Mutating a minibinder against muconolactone Delta-isomerase

The target is muconolactone Delta-isomerase from Ornithinimicrobium, with this sequence: MLYMVRMQVNLPPDLDPDLRERLVAAEKEYSQGLQREGKIAGIWRVSGQFANYCLFDVADHEELHACVSGLPMFGWISTQVEALSRHPNAIG

The binder is a 65-residue minibinder with two helices, and it starts as: GSEEYIERVRRWAEKIYENQVENLKEQFKDEMSPGELEEYLEEYKEDKEKAIDRFIEAVKEQLSQ

Co-folded model of the target and the binder:
Amino acid sequence: MLYMVRMQVNLPPDLDPDLRERLVAAEKEYSQGLQREGKIAGIWRVSGQFANYCLFDVADHEELHACVSGLPMFGWISTQVEALSRHPNAIG
Amino acid sequence: GSEEYIERVRRWAEKIYENQVENLKEQFKDEMSPGELEEYLEEYKEDKEKAIDRFIEAVKEQLSQ
Repeated sequence: MLYMVRMQVNLPPDLDPDLRERLVAAEKEYSQGLQREGKIAGIWRVSGQFANYCLFDVADHEELHACVSGLPMFGWISTQVEALSRHPNAIG
Repeated sequence: GSEEYIERVRRWAEKIYENQVENLKEQFKDEMSPGELEEYLEEYKEDKEKAIDRFIEAVKEQLSQ
């Protein structure tokens, strides 16, 4: 199952800079881990925003939630989710 | 102090969930029954709280050194 997830990050105002850096580093490590496992098939920055589109390739919405809820920033993330089906015009 | 900062961080996460509840319902209404959706929303909220708890524990450990 493919899920396109738009993730909007809204960190607390005046977050301590050292804690912000640790959180950003932990988020990077976690999301790169999901990419290596094949659970994230692509990730793109929404230009000019602290937001991304992340294409998940997982079994179902339960696995999707397990992946998303494990993000270090999950407490401050708003998600918009679209389940995707294979398009008949896709090559391959 | 630290306790006031921690309280603001928790309140900020709660506000994000509160602002998102209706969108979550809309996003999954065709995939889940009403009962399943209610359980999902509760789990979603709890998992946000757990993510914040892990962060706060890291803050407390740093301060204890």

The site on the target takes in the loop around F74, G75 and W76, the strand that follows through T79 and V81, and a second loop from N10 to D16. Target helices add L19, R22, H61 and H65. Both the structures and the changes in binding described here come from a model's assessment of each complex, and none is measured.

Each variant is made from the best design so far and compared with it. Mutated residues always belong to the binder, and the residues they touch belong to the target.

1. With W12->Y/A13->I, is predicted binding tightened or loosened? W12, in the first helix, hydrogen-bonds to the backbone of target N10 and lies against L11, P12, P13 and W76. Its neighbour A13 rests on target G75.

Result: Loosened, by the look of the model, so the starting design stays. Y12 bonds to the backbones of N10 and L11 but leaves W76, while I13 meets W76 in place of G75. Binder V9 also loses W76. A branched side chain may crowd the space that alanine fills, though the two mutations are not separated.

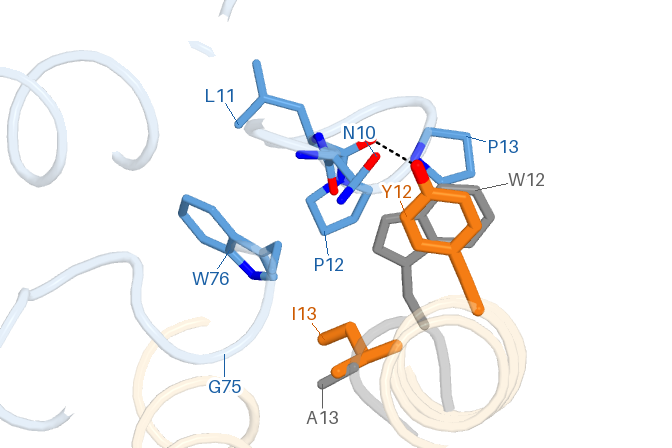
W12->Y/A13->I, with old side chains in gray, new ones in orange, and target N10 to P13, G75 and W76 in blue. Throughout, dashed lines are the polar contacts of just the one model drawn; the text counts only contacts that most of the models share.

2. What is the expected binding consequence of A13->L/F55->I? A13 touches target G75, and F55, in the second helix, covers target L19 and W76.

Result: Reduced binding is predicted, and the variant is dropped. L13 shifts to W76, and I55 touches G75 and W76 but no longer L19. Binder I52 loses G75. Either extra bulk at position 13 or the shorter hydrophobic reach at 55 could be responsible.

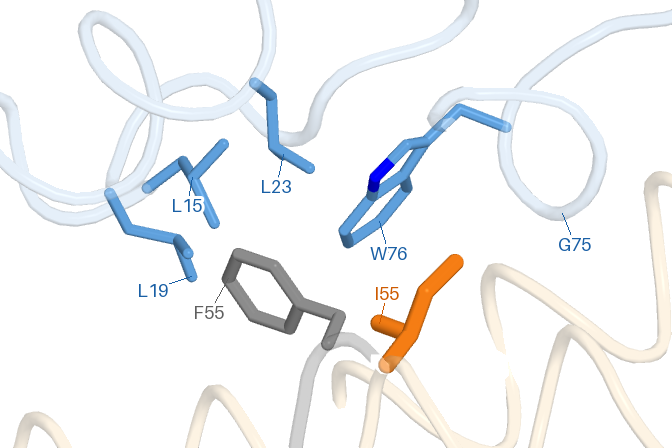
F55->I among target L15, L19, L23, G75 and W76.

3. How would modelled binding shift if the binder took on A13->Q/I16->V? A13 sits against target G75, and I16, one turn along, against target N10 and W76.

Result: It would likely weaken, and neither mutation is kept. The model cannot place this variant reliably, so there are no new contacts to read. Glutamine plausibly fits badly in a small space, and valine offers W76 less hydrophobic surface.

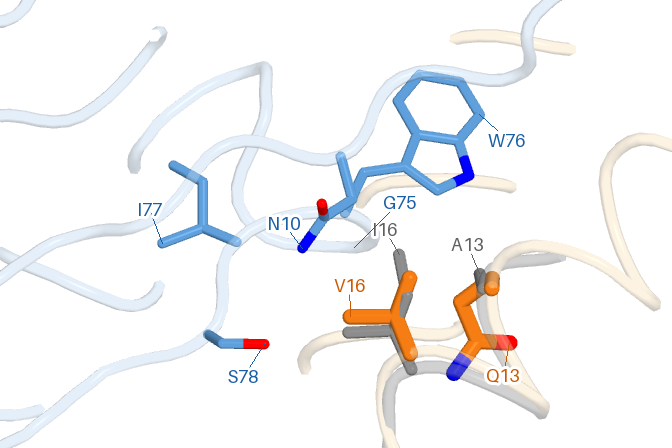
A13->Q/I16->V near target N10, G75, W76, I77 and S78.

4. In what direction, if any, would W12->Y/D47->A/L63->E move predicted binding? W12 spans the target's N10 loop and W76. In the second helix, D47 hydrogen-bonds to target H65 and touches S69 and F74, while L63 has no steady partner.

Result: No direction; the prediction stays about level, and the starting design remains. Y12 covers the loop and W76 without the backbone bond. A47 keeps S69 and F74 but gives up H65. Those two hydrogen bonds seem dispensable, and the tolerance of tyrosine here points to A13->I as the problem in variant 1.

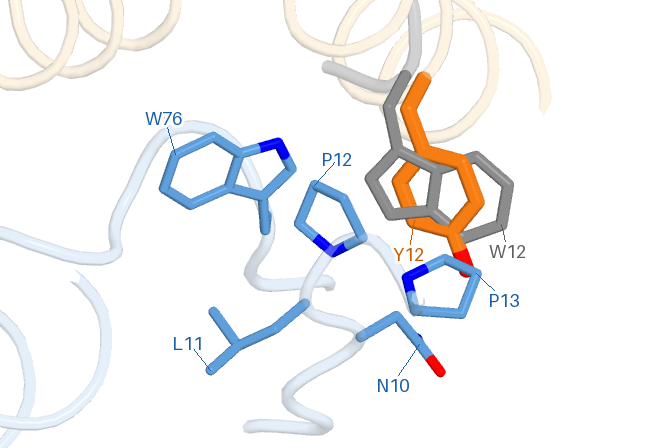
W12->Y beside target N10, L11, P12, P13 and W76.

5. With L24->Q/K48->D, is computed binding tightened or loosened? L24, in the first helix, only grazes target T79. K48, in the second, lies along target F74 and G75 and hydrogen-bonds to the backbones of F74 and I77.

Result: Greatly loosened, in the prediction, and the variant is discarded with no dependable pose. Aspartate cannot donate hydrogen bonds to backbone carbonyls as lysine can, and its charge may repel them. Losing L24 might also disturb the binder's own packing.

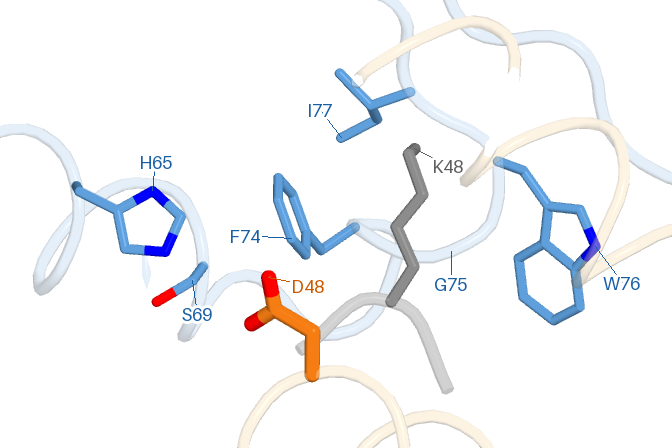
K48->D, laid onto the earlier design's pose, with target H65, S69 and F74 to I77.

6. What is the expected binding consequence of A13->N/Q20->H? A13 contacts target G75. Q20, midway along the first helix, touches target S78 and hydrogen-bonds to both the backbone and side chain of T79.

Result: Reduced binding is predicted, so the starting design stands. The binder's placement is uncertain. Glutamine's amide can donate and accept bonds along a strand in a geometry that histidine may not match, and position 13 has again grown.

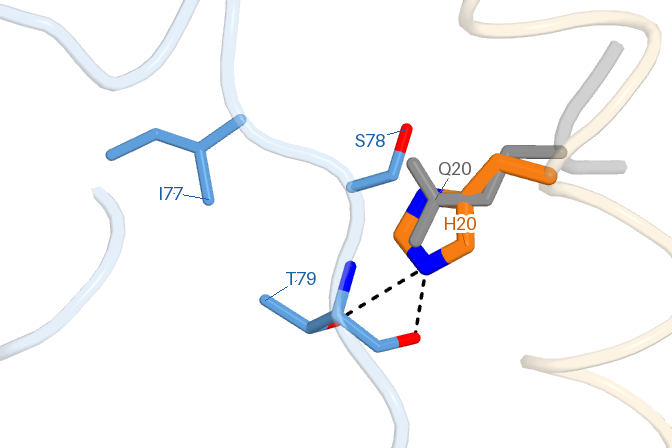
Q20->H next to target I77, S78 and T79.

7. How would modelled binding shift if the binder took on W12->R/K48->F? W12 lies on the target's N10 loop and W76, and K48 bonds to the backbones of target F74 and I77.

Result: It would probably not shift, and nothing is carried forward. R12 bonds to the backbones of N10 and L11 and still touches P12 and W76. F48 rests on G75 with no hydrogen bonds, and binder A51 gains target F74. The lysine's bonds appear replaceable, perhaps because a flat ring sits well against glycine.

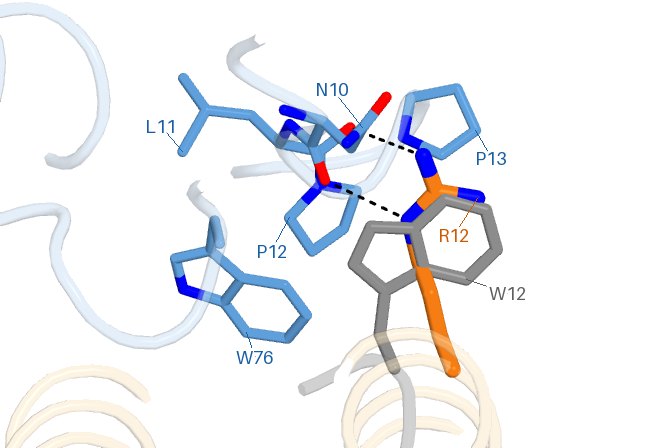
W12->R with target N10 to P13 and W76.

8. In what direction, if any, would W12->F/Y44->R/D47->E move predicted binding? W12 covers the target's N10 loop and W76. Y44, in the second helix, lies against target H65 and F74 and bonds to T79, while D47 bonds to H65.

Result: Sharply downward in the model, which finds no trustworthy arrangement, and the variant is set aside. Since positions 12 and 47 have tolerated other changes, the likeliest cause is trading the Y44 ring for a charge beside target F74, though that is not isolated.

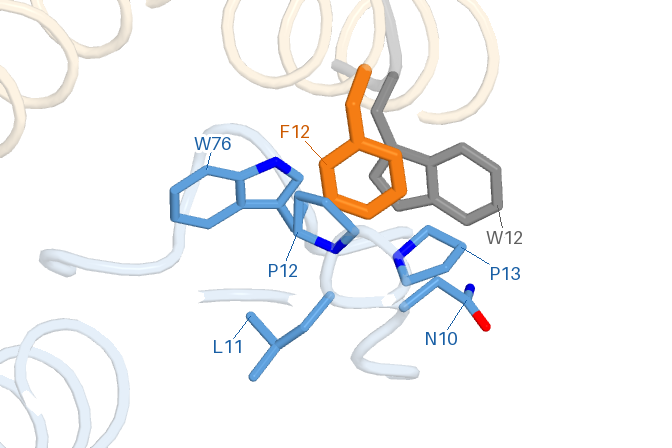
W12->F, laid onto the earlier design's pose, with target N10 to P13 and W76.

9. With L24->F/F28->N/Y40->T, is computed binding tightened or loosened? L24 brushes target T79, F28 in the first helix leans on target V81, and Y40 in the second meets target H65.

Result: Much loosened, by the look of the model, and all three are dropped. No clear pose emerges. Two aromatic contacts give way to small polar side chains, which probably strips hydrophobic cover from this end of the site. F24 may also fit the binder poorly.

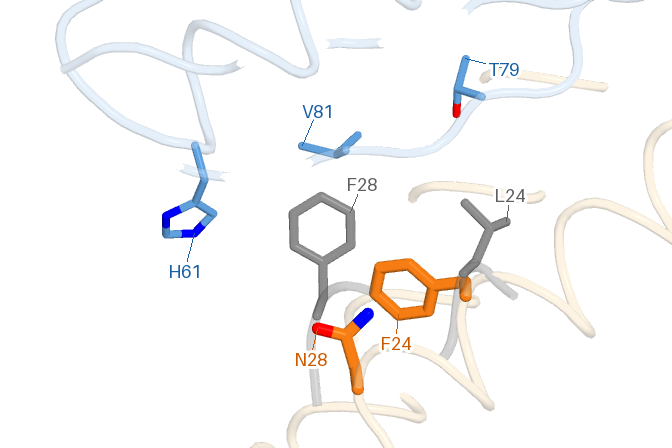
L24->F/F28->N near target H61, T79 and V81.

10. What is the expected binding consequence of W12->L/L24->Y/A58->L? W12 contacts the target's N10 loop and W76. L24 scarcely reaches target T79, and A58, late in the second helix, scarcely reaches target R22.

Result: Greatly reduced binding is predicted, and the variant is not kept. With no reliable pose, contacts cannot explain the loss. However, all three variants that replace L24 fare very badly, hinting that this leucine supports the binder's shape.

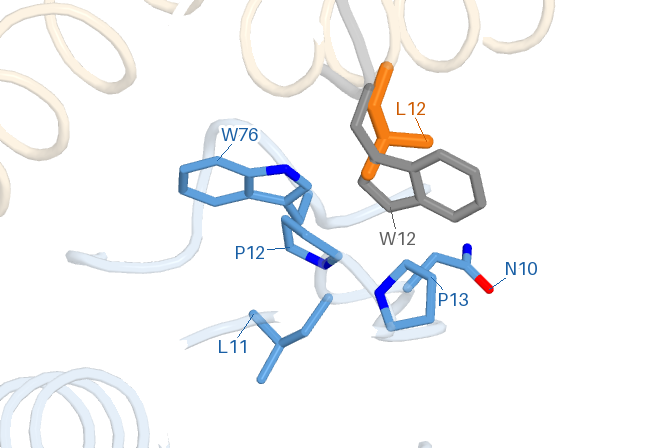
W12->L against target N10, L11, P12, P13 and W76.

11. How would modelled binding shift if the binder took on Y40->T/K48->N? Y40 rests on target H65, and K48 reaches target F74, G75 and I77.

Result: It would likely weaken a great deal, so the starting design holds. The model settles on no convincing complex. Asparagine may offer neither lysine's reach nor a ring's flat face. Y40->T also appears in variant 9, so either mutation could be at fault.

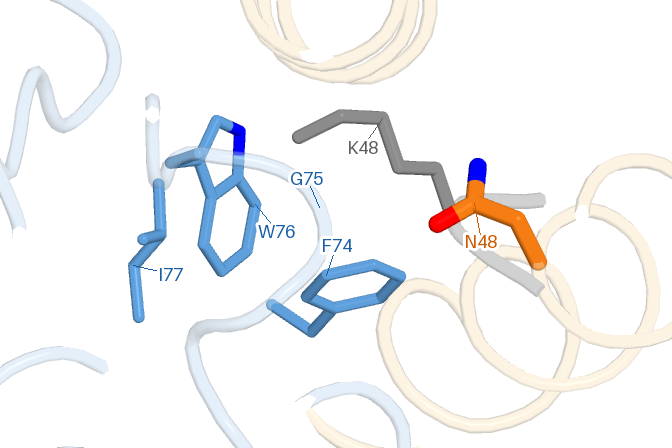
K48->N, laid onto the earlier design's pose, beside target F74, G75, W76 and I77.

12. In what direction, if any, would A51->L/V59->T move predicted binding? Both sit in the second helix, where A51 lightly touches target L71, P72, F74 and G75, and V59 contacts target L19.

Result: Downward, according to the model, and the pair is dropped. L51 presses on P72 and T59 keeps L19, while binder A13 loses target G75. Leucine may be too large to let the loop sit close, or threonine may be a poorer partner for the nonpolar L19.

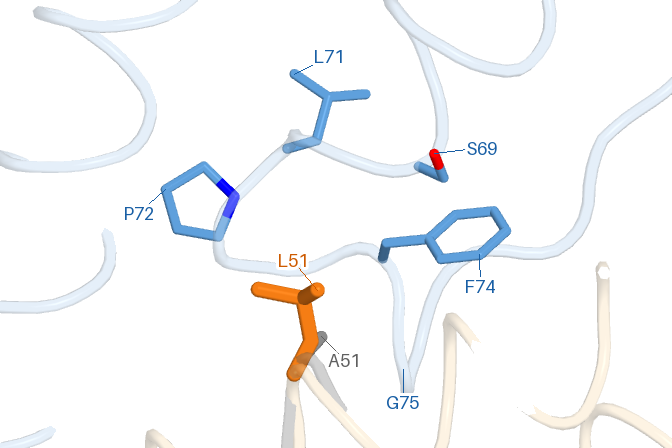
A51->L with target S69, L71, P72, F74 and G75.

13. With W12->K/E31->L/E43->K, is computed binding tightened or loosened? W12 lies across the target's N10 loop and W76. E31, ending the first helix, bonds to target Y3 and touches H61, and E43, in the second, touches target H65.

Result: Seemingly neither, in the prediction, and the best design so far is unchanged. K12 lies along N10, L11, P12 and W76, K43 keeps H65, and L31 only skims Y3, H61 and A83. Lysine's long carbon chain may stand in for some of the old packing, and the bond to Y3 looks inessential.

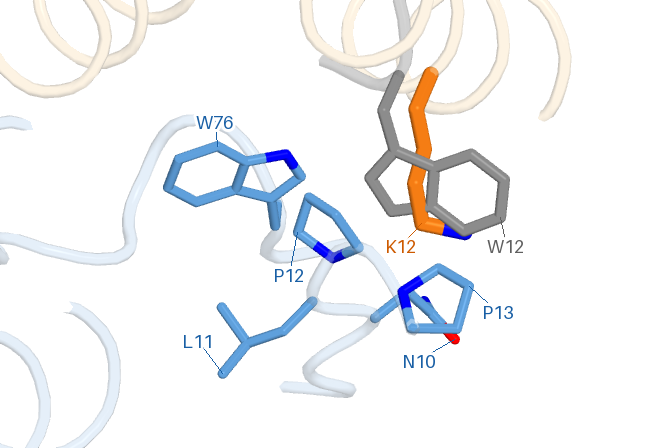
W12->K alongside target N10 to P13 and W76.

14. What is the expected binding consequence of E43->A/Q62->H? E43 lies against target H65, and Q62, near the binder's end, hydrogen-bonds to target R22.

Result: Reduced binding is predicted, and neither is retained. A43 nearly loses H65, while H62 exchanges R22 for a bond to D16 and contact with L19. Binder A13 and K48 both stop packing against target G75. That looser seating may matter, but the contacts do not show which mutation causes it.

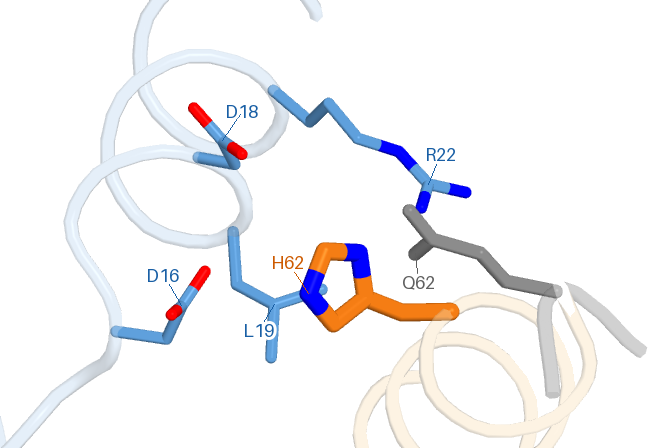
Q62->H among target D16, D18, L19 and R22.

15. How would modelled binding shift if the binder took on M32->L/K48->H/A51->S? M32, in the loop between the helices, touches target H61. K48 bonds to the backbones of target F74 and I77, and A51 just grazes the target loop from L71 to G75.

Result: It would probably strengthen greatly, and this becomes the best design so far. H48 rests on G75, S51 rests on F74, and both hydrogen-bond to the G75 backbone. L32 keeps H61. Binder A13 moves from target G75 to W76, binder Y40 gains target H61, and binder Y5 bonds to the backbone of target P13, although binder Y44 loses its bond to target T79. A ring and a small hydroxyl plausibly suit the exposed backbone at glycine, but no single mutation can take the credit.

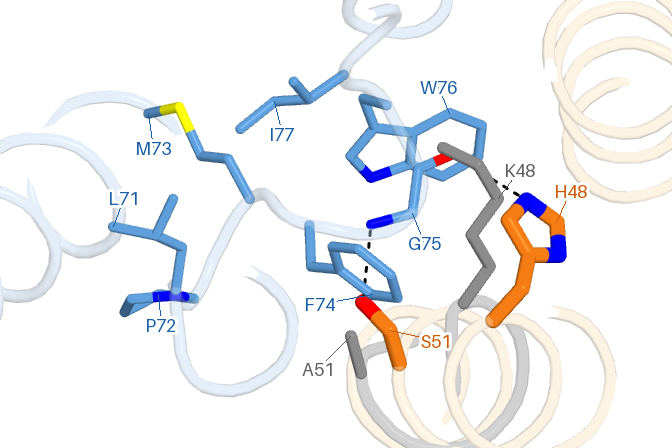
K48->H/A51->S beside target L71 to I77.

16. In what direction, if any, would adding W12->E/Q27->S move predicted binding? In the design now carrying L32, H48 and S51, W12 bonds to the backbones of target N10 and L11 and covers P12, P13 and W76. Q27, in the first helix, bonds to the backbones of target T79 and V81 and touches Q80.

Result: Upward in the model, and both mutations are kept. E12 touches only W76, while S27 keeps the V81 backbone bond and also packs against that residue. Binder E31 gains target A83, but binder Y5 and V9 lose target P13 and P12, respectively. Serine may let the helix lie closer to the strand, though the contacts do not fully explain the gain.

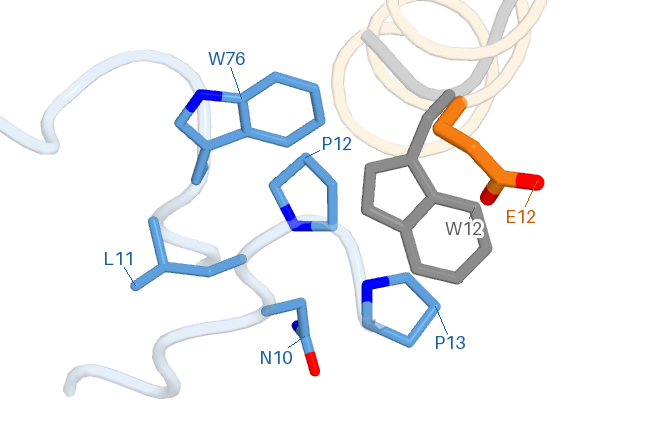
W12->E with target N10, L11, P12, P13 and W76.

The best design overall is variant 16, which carries W12->E/Q27->S/M32->L/K48->H/A51->S. Its interface is confidently modelled, and it is predicted to bind far better than the start. Its sequence is: GSEEYIERVRREAEKIYENQVENLKESFKDELSPGELEEYLEEYKEDHEKSIDRFIEAVKEQLSQ

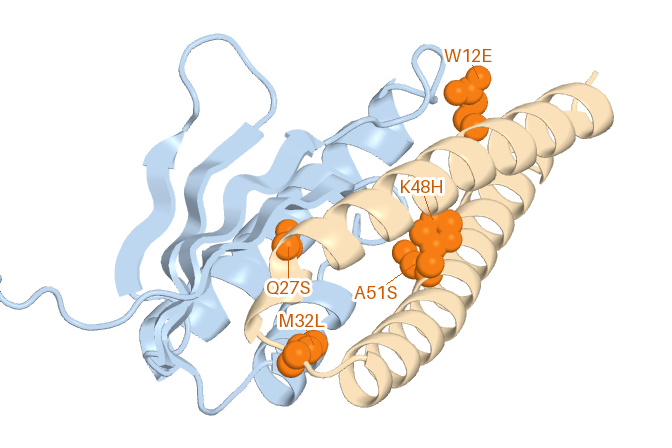
The whole final complex, with the target in pale blue, the binder in pale orange and the side chains that differ from the start as orange spheres.

The predictions favor a binder that closely surrounds target F74, G75 and W76. Binder V9, A13, I16, I52 and F55 give W76 a hydrophobic setting, Y44 puts a ring against F74, and H48 and S51 supply hydrogen bonds to the G75 backbone. Along the target strand, the favored side chains are polar ones that bond to backbone, namely binder Q20, N23 and S27, with F28 covering target V81. Binder L32 and Y40 cover target H61 and H65. At the other end, binder R8 forms a salt bridge with target D14, and binder Q62 bonds to target D16 and R22. Binder position 12 accepts several kinds of side chain, despite tryptophan's broad contact.

The predictions disfavor enlarging binder A13, replacing L24, putting aspartate or asparagine at 48 or leucine at 51, and removing the rings at 28, 40, 44 or 55. Every variant combines mutations, so these cautions are inferences, best supported where the pattern recurs: keep position 13 small, 24 a leucine and 40 aromatic.